The starting design is a nanobody that sits against an HTH iclR-type domain-containing protein from Burkholderiaceae, touching it with all three CDR loops. Every structure and binding outcome here is computed from models of the two proteins together, not measured.

Target sequence: MHTAVAQTSIRNYQRMKTTGELGRVQQEIMDVIGAFPHDYSLQEIAQASGLAINTVSGRVNELRAKGQLEQGPSRPCKVTGRTIRPVRRPSPQRSLF

Starting nanobody: AVQLQASGGGFVQPGGSLRLSCAASGFNFGFARLGWFRQAPGKEREFVSAIDLLHDDLYYADSVKGRFTISRDNSKNTVYLQMNSLRAEDTATYYCARITNVEGLYYGTVDGGDVWGQGTQVTVSS

A model of the two together, with the target as the first chain:
């Protein structure tokens, strides 16, 4: 990742952290997920973070409502094998338009 | 208890090779990101290489691309850094870390390690 669009998405996340718009667990989840295009199912976030699945589900719903996460293309979950729509940070190019 | 153990450092002549190992325990290895960092005396710690174990994505600082290769062995919960064509400027203490903040990976700097292993010394001298 080496574009001004990617930097814009990074700056928006940093702004929300600095202004206190994100809670501690929400920030932990955003840090686990990392930069576009890395995507995670809820179960994968739970395994990576150590957070309970119900906590992950609620915080991801909040982050999606805030526009900080989006769903990506369907794929098998690496934990369960079931087809899921993973979440990821928004595409940097879309955020400019 | 989350633990990372780095090993495999040593003394080597320029042009030589070494392989570093980072053995991990206490977390879900296949869902983590692990990275190598190094620090020479009097310098700030710098990013070397990382692997996203869930996505099988590999990252390298520009200074090591083409010379260093990061890899993993899931059966041993271990990440390796194969270092070839070593140069004097590669002399440093090398650290393995679990990476929870990837914002700096784009730019070759990472400050997001939450668990750090003890370092292993690599000395490249003619």
């Amino acid at each position: 990742m080496h574009t001004a669009v990617a930097q814009t998405s990074i700056r928006n996340y940093q702004r929300m952290k600095t202004t206190g718009e994100l809670g501690r667990v929400q920030q932990e989840i955003m840090d686990v997920i990392g930069a576009f295009p890395h995507d995670y199912s809820l179960q994968e976030i739970a395994q990576a973070s150590g957070l309970a699945i119900n906590t992950v589900s609620g915080r991801v719903n909040e982050l999606r409502a805030k526009g900080q996460l989006e769903q990506g293309p369907s794929r098998p979950c690496k934990v369960t094998g079931r087809t899921i729509r993973p979440v990821r940070r928004p595409s940097p190019q879309r955020s400019l338009f | 208890a989350v633990q990372l153990q780095a090993s495999g450092g040593g003394f080597v002549q320029p042009g030589g090779s070494l392989r570093l190992s980072c053995a991990a325990s206490g977390f879900n290895f296949g869902f983590a990101r692990l990275g190598w960092f190094r620090q020479a005396p009097g310098k700030e710690r710098e990013f070397v290489s990382a692997i996203d174990l869930l996505h099988d994505d590999l990252y390298y600082a520009d200074s090591v691309k083409g010379r260093f290769t990061i890899s993993r062995d899931n059966s041993k919960n271990t990440v390796y850094l194969q270092m070839n064509s070593l140069r004097a400027e590669d002399t440093a203490t090398y650290y393995c870390a679990r990476i929870t903040n990837v914002e700096g990976l784009y730019y070759g700097t990472v400050d997001g390690g939450d668990v750090w292993g003890q370092g292993t010394q690599v000395t490249v001298s003619s």

Residues are numbered sequentially along each chain, not by an antibody scheme. CDR1 reaches the target's helical residues Asp31, Val32, Glu44 and Gln47, CDR2 covers its His38–Tyr40 loop, and CDR3 lies across its Gly34 and Ala35. Each design is made from and compared with the best so far, called the template.

What happens with Asn28→Phe + Glu103→Arg? Predicted affinity is lower. In the template, Asn28 hydrogen-bonds to target Gln47, and Glu103 forms a salt bridge with target Arg89. Phenylalanine lacks the amide for such hydrogen bonds, and arginine reverses the charge. Either could matter, but the variant cannot be placed reliably.

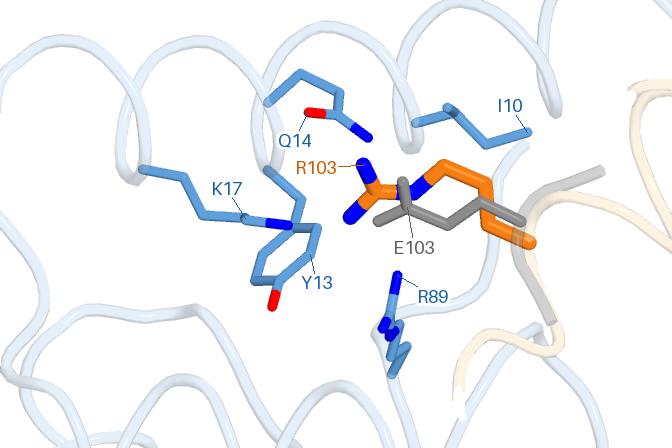
Glu103→Arg is overlaid on the template's pose, with the old side chain gray, the new one orange and target residues, including Tyr13 and Arg89, blue. Throughout, dashed lines are the polar contacts of just the one model drawn; the text goes by what most predictions agree on, which may be fewer bonds.

Does Tyr107→Gln make a difference? Predicted affinity is about the same, and the template stays. This CDR3 tyrosine hydrogen-bonds to target Gln7 and rests against Ile10, whereas glutamine makes no lasting contact, so those interactions seem to contribute little.

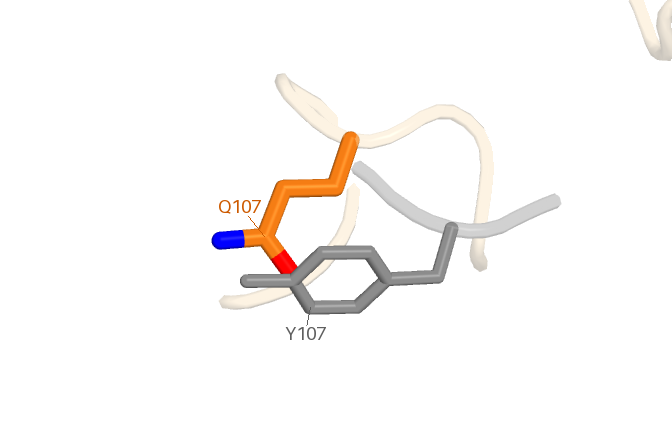
Tyr107→Gln is shown with the template overlaid on the new pose and no target residue near enough to draw.

And Arg33→Met + Tyr107→Gln? The modelled interface deteriorates sharply, leaving the pose uncertain. Arg33 in CDR1 hydrogen-bonds to target Tyr40 and the backbone of Asp31 and Val32, bonds that methionine cannot donate. Since Tyr107→Gln alone changes little, losing the arginine is the likely cause.

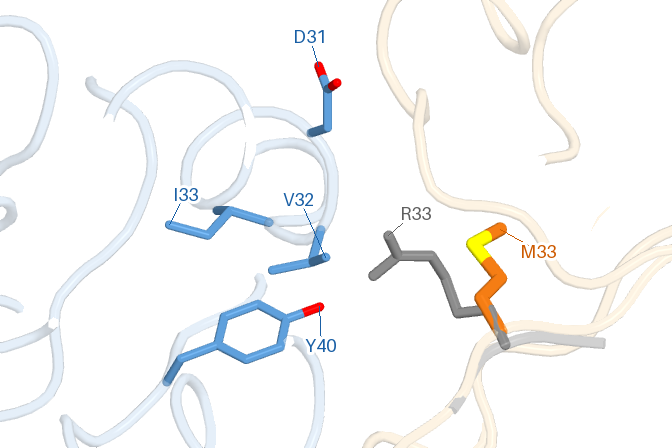
Arg33→Met is shown beside target Asp31, Val32 and Tyr40.

How does His55→Asn fare? Predicted affinity is far lower. The CDR2 histidine nestles against target His38 and Tyr40 and hydrogen-bonds to Asp39. No dependable pose emerges, but asparagine, though polar, probably lacks the ring's reach and packing surface.

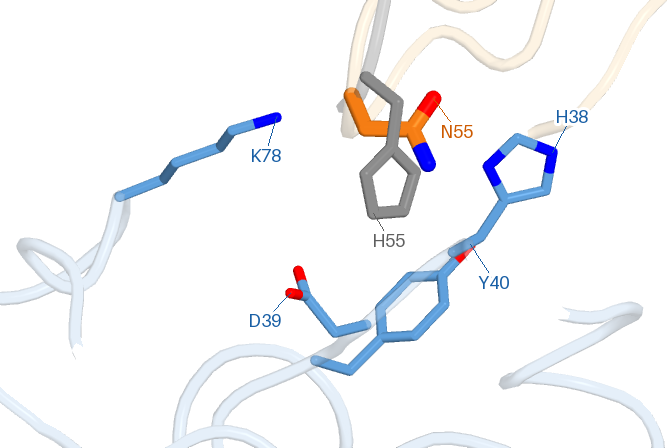
His55→Asn is shown with target His38, Asp39 and Tyr40.

What follows from Leu54→Ile + Tyr106→Phe? The result is much lower predicted affinity. Leu54 in CDR2 fits against target Tyr40, Glu44 and Lys78, and its backbone hydrogen-bonds to that lysine. Tyr106 in CDR3 touches target Ile10 and Ala35. Branching nearer the backbone at 54 or losing the hydroxyl at 106 could spoil the fit, and the uncertain model cannot separate them.

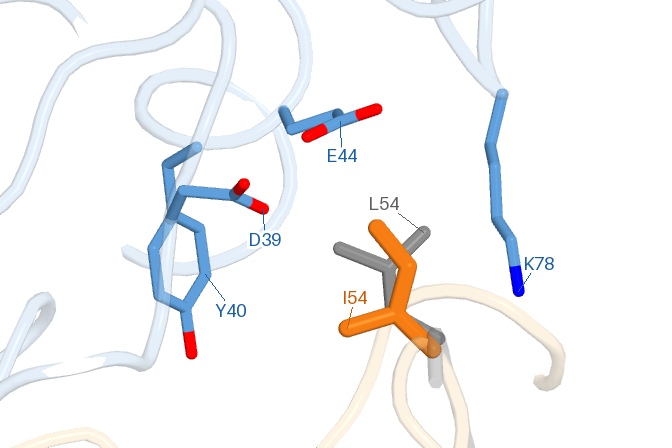
Leu54→Ile is shown among target Tyr40, Glu44 and Lys78.

What about Arg33→Leu + Glu103→Ala? The modelled interface deteriorates. Leucine cannot reproduce the arginine's hydrogen bonds, nor can alanine form a salt bridge with target Arg89. The pose is unresolved, though the earlier methionine design casts suspicion on position 33.

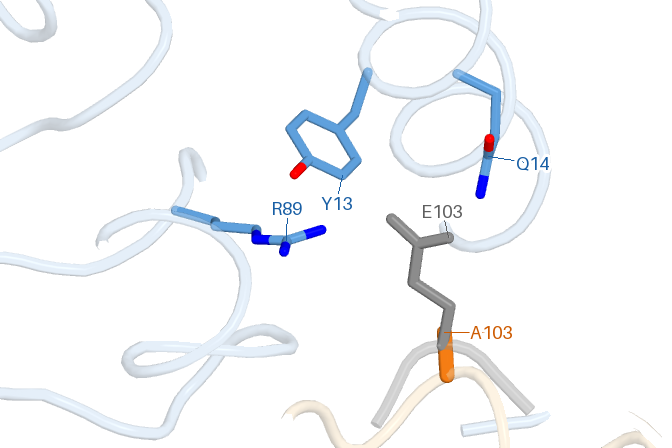
Glu103→Ala is overlaid on the template's pose near target Tyr13, Gln14 and Arg89.

How does the interface respond to Leu54→Trp? In the model it deteriorates greatly. Tryptophan has no trustworthy placement, but its double ring may be too large for the space leucine fills among target Tyr40, Glu44 and Lys78.

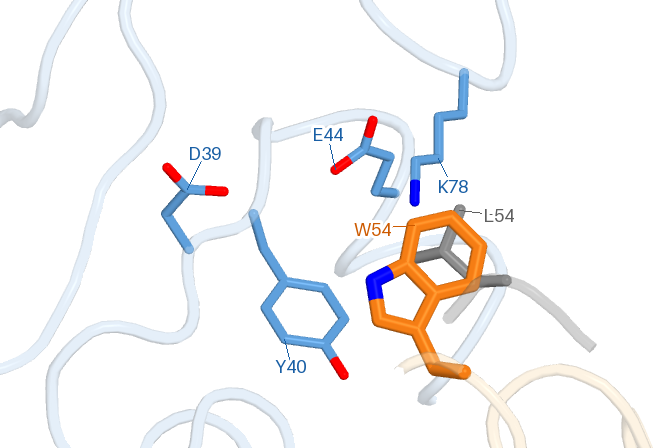
Leu54→Trp is shown with target Tyr40, Glu44 and Lys78.

Where does Tyr106→Ile lead? It gives lower predicted affinity and no settled pose. A shorter, branched side chain may cover target Ile10 and Ala35 less well than the flat ring does.

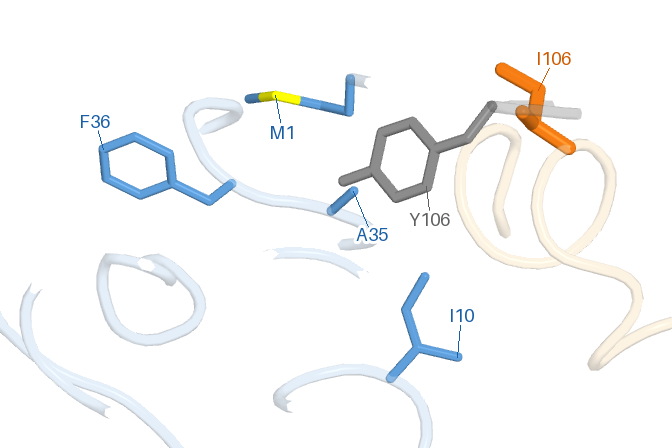
Tyr106→Ile is overlaid on the template's pose near target Ile10, Ala35 and Phe36.

What does Val102→Gly do? Predicted affinity is higher, and this design becomes the template. The CDR3 valine leans on target Gly34, whereas glycine makes a backbone-to-backbone hydrogen bond with target Asp31. Binder Glu103 also gains packing against target Arg89. Removing the side chain plausibly lets the main chain turn or approach more closely.

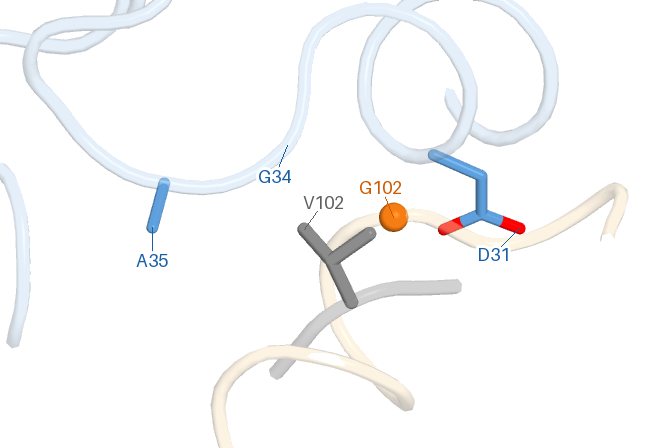
Val102→Gly is shown beside target Asp31, Gly34 and Ala35.

How does Asp57→Leu + Tyr107→Arg compare with this template? Its predicted affinity is far lower. Asp57 in CDR2 hydrogen-bonds to target His38, which leucine only grazes. Binder position 107 has no stable contact in either the current template or the variant, so the lost hydrogen bond is the likelier explanation, although it is not tested alone.

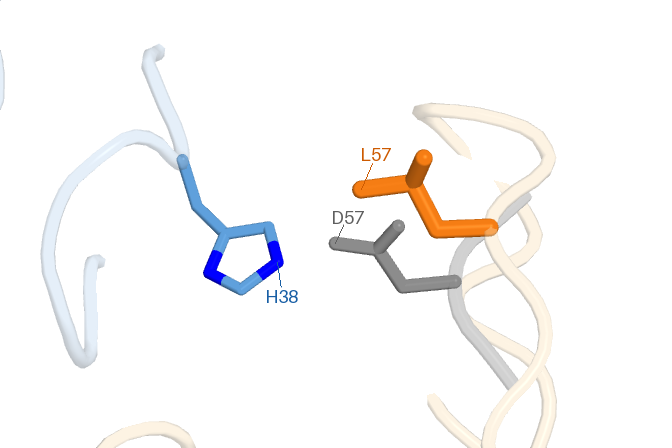
Asp57→Leu is shown next to target His38.

What comes of Asn28→Ser + Asp57→Gln? The modelled interface deteriorates markedly. Serine still touches and hydrogen-bonds to target Gln47 but loses the bond to its backbone, while glutamine scarcely meets target His38. Both replacements are polar, which suggests that length or charge matters at one or both sites.

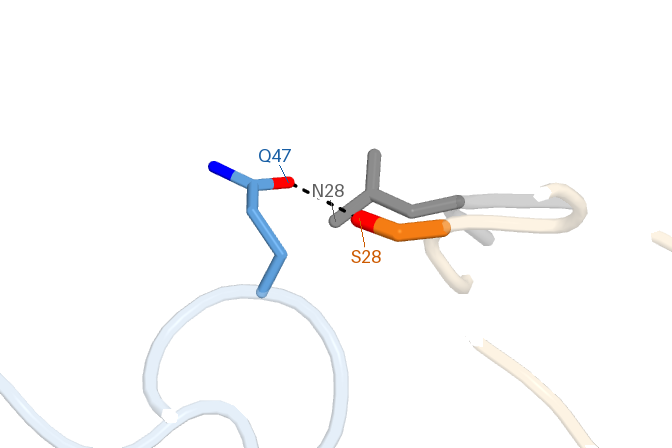
Asn28→Ser is shown next to target Gln47.

What is the effect of Arg33→Trp + Asp52→Gly? Predicted affinity is much lower, and the binder's placement is unclear. Rigid tryptophan is unlikely to recreate the arginine's bonds to target Tyr40 and the Val32 backbone. Asp52 in CDR2 only brushes target His38 and Tyr40, but glycine there might loosen the loop.

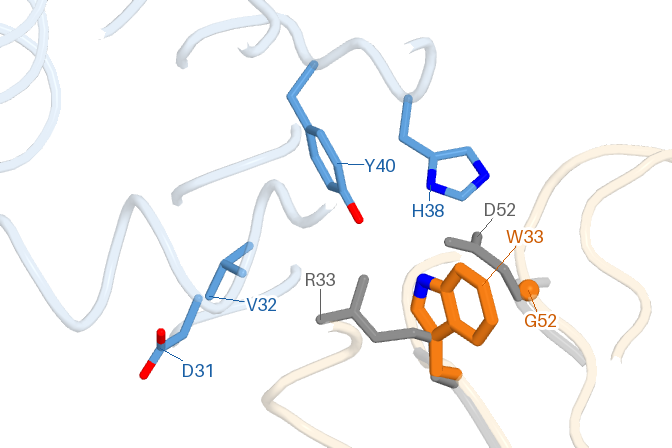
Arg33→Trp + Asp52→Gly is overlaid on the template's pose near target Asp31, Val32, His38 and Tyr40.

And Arg33→Ser + Asp52→Lys, at the same positions? Predicted affinity is again far lower. Serine is probably too short to bridge target Val32 and Tyr40, and lysine brings bulk and a reversed charge near target His38. Without a reliable pose, neither explanation can be singled out.

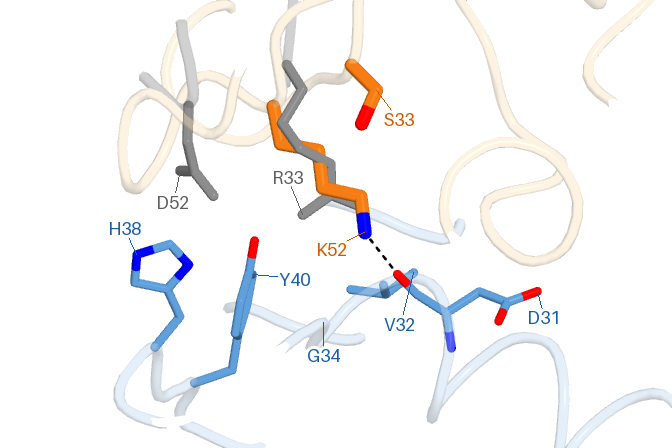
Arg33→Ser + Asp52→Lys is shown with target Asp31, Val32, His38 and Tyr40.

How does Glu103→Gly + Leu105→Phe turn out? The modelled interface improves, and both CDR3 mutations join the template. Glu103 forms salt bridges with target Lys17 and Arg89 but also lies near the negatively charged target Asp31. Neither new residue holds a steady contact, nor does the old leucine. Binder Arg33 regains its bond to the target's Asp31 backbone, while binder Tyr106 loses contact with target Ala35. Relieved repulsion or a reshaped loop may outweigh the lost bridges.

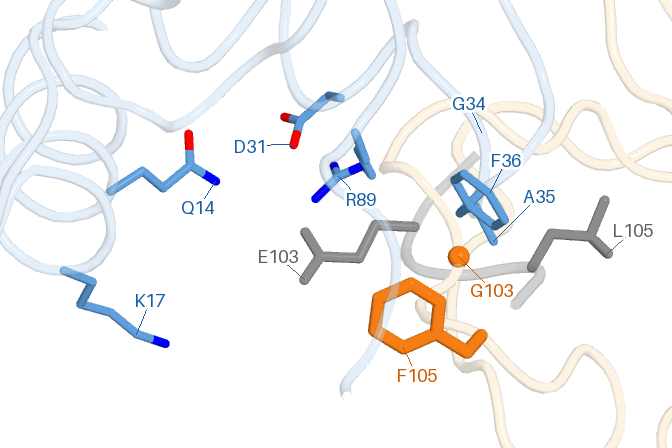
Glu103→Gly + Leu105→Phe is shown near target Lys17, Asp31, Ala35 and Arg89.

What happens with Thr100→Lys + Asn101→Gly? Predicted affinity is higher, and both mutations are carried forward. The old CDR3 residues only skim the target around Asp31. Now lysine lies against that aspartate, glycine bonds to it backbone to backbone, and binder Arg33 adds packing against target Gly34. Complementary charge and backbone freedom may both help, though their shares are unknown.

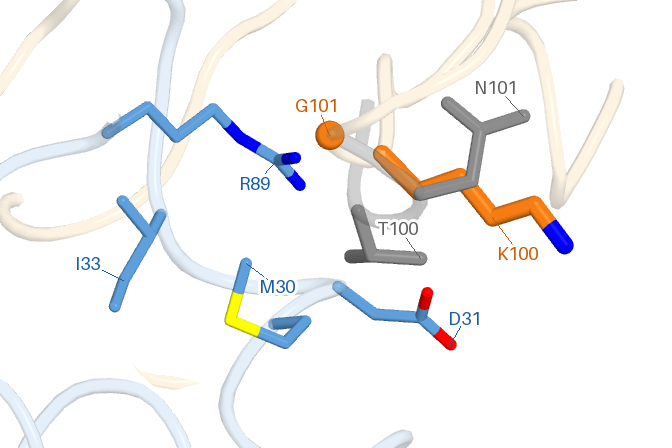
Thr100→Lys + Asn101→Gly is shown with target Met30, Asp31, Ile33 and Arg89.

What does Phe31→Arg + Asp52→Thr bring? The modelled interface deteriorates severely, with no convincing pose. Phe31 in CDR1 rests on target Glu44, Gln47, Ala48 and Val79, and in this template Asp52 touches and hydrogen-bonds to target His38. Arginine may suit the partly nonpolar patch poorly, and threonine may miss the histidine.

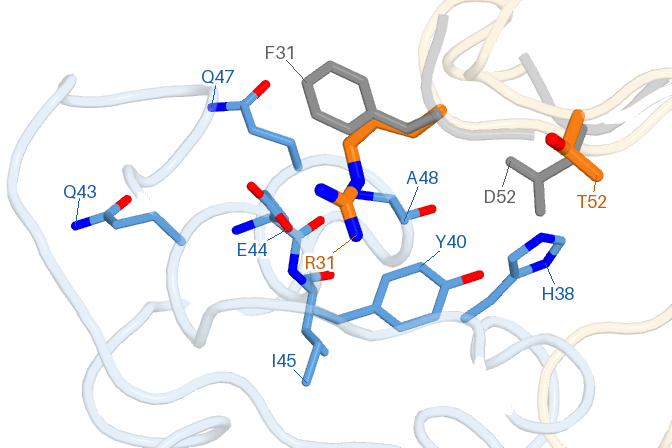
Phe31→Arg + Asp52→Thr is overlaid on the template's pose near target His38, Glu44, Gln47 and Ala48.

The best design overall carries Thr100→Lys + Asn101→Gly + Val102→Gly + Glu103→Gly + Leu105→Phe. Its predicted affinity is far higher than that of the starting design, and its interface is modelled with confidence.

Final nanobody: AVQLQASGGGFVQPGGSLRLSCAASGFNFGFARLGWFRQAPGKEREFVSAIDLLHDDLYYADSVKGRFTISRDNSKNTVYLQMNSLRAEDTATYYCARIKGGGGFYYGTVDGGDVWGQGTQVTVSS

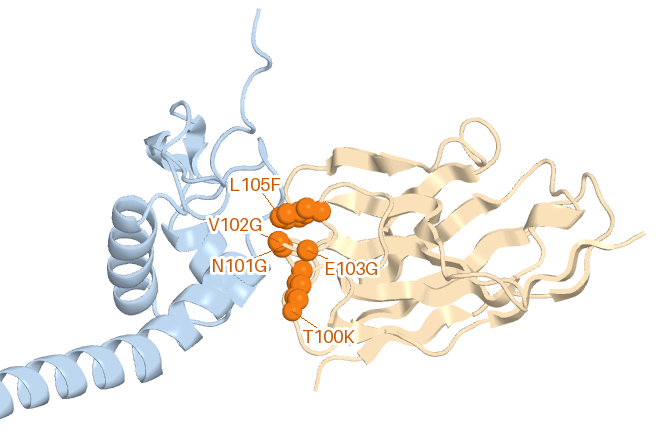
The final complex shows the target in pale blue and the binder in pale orange, with side chains that differ from the start as orange spheres.

Against this target, the predictions favor an interface carried largely by CDR1 and CDR2. In CDR1, that means an amide at Asn28 for target Gln47, an aromatic Phe31 against target Ala48 and Val79, and the long hydrogen-bond donor Arg33 for target Asp31, Val32 and Tyr40. In CDR2, it means Leu54 fitted between target Tyr40 and Lys78, a His55 ring against the target's His38–Tyr40 loop, and Asp52, Asp57 and Tyr59 hydrogen-bonding to target His38. Several of these preferences rest on paired mutations, and that for Tyr59 on contacts alone.

In CDR3, the predictions favor lysine at 100 followed by glycines that let the backbone meet target Asp31, apparently with no acidic side chain crowding it. They argue against replacing binder Arg33, adding bulk at 54, shrinking His55, or trading Asp57 for a longer neutral side chain.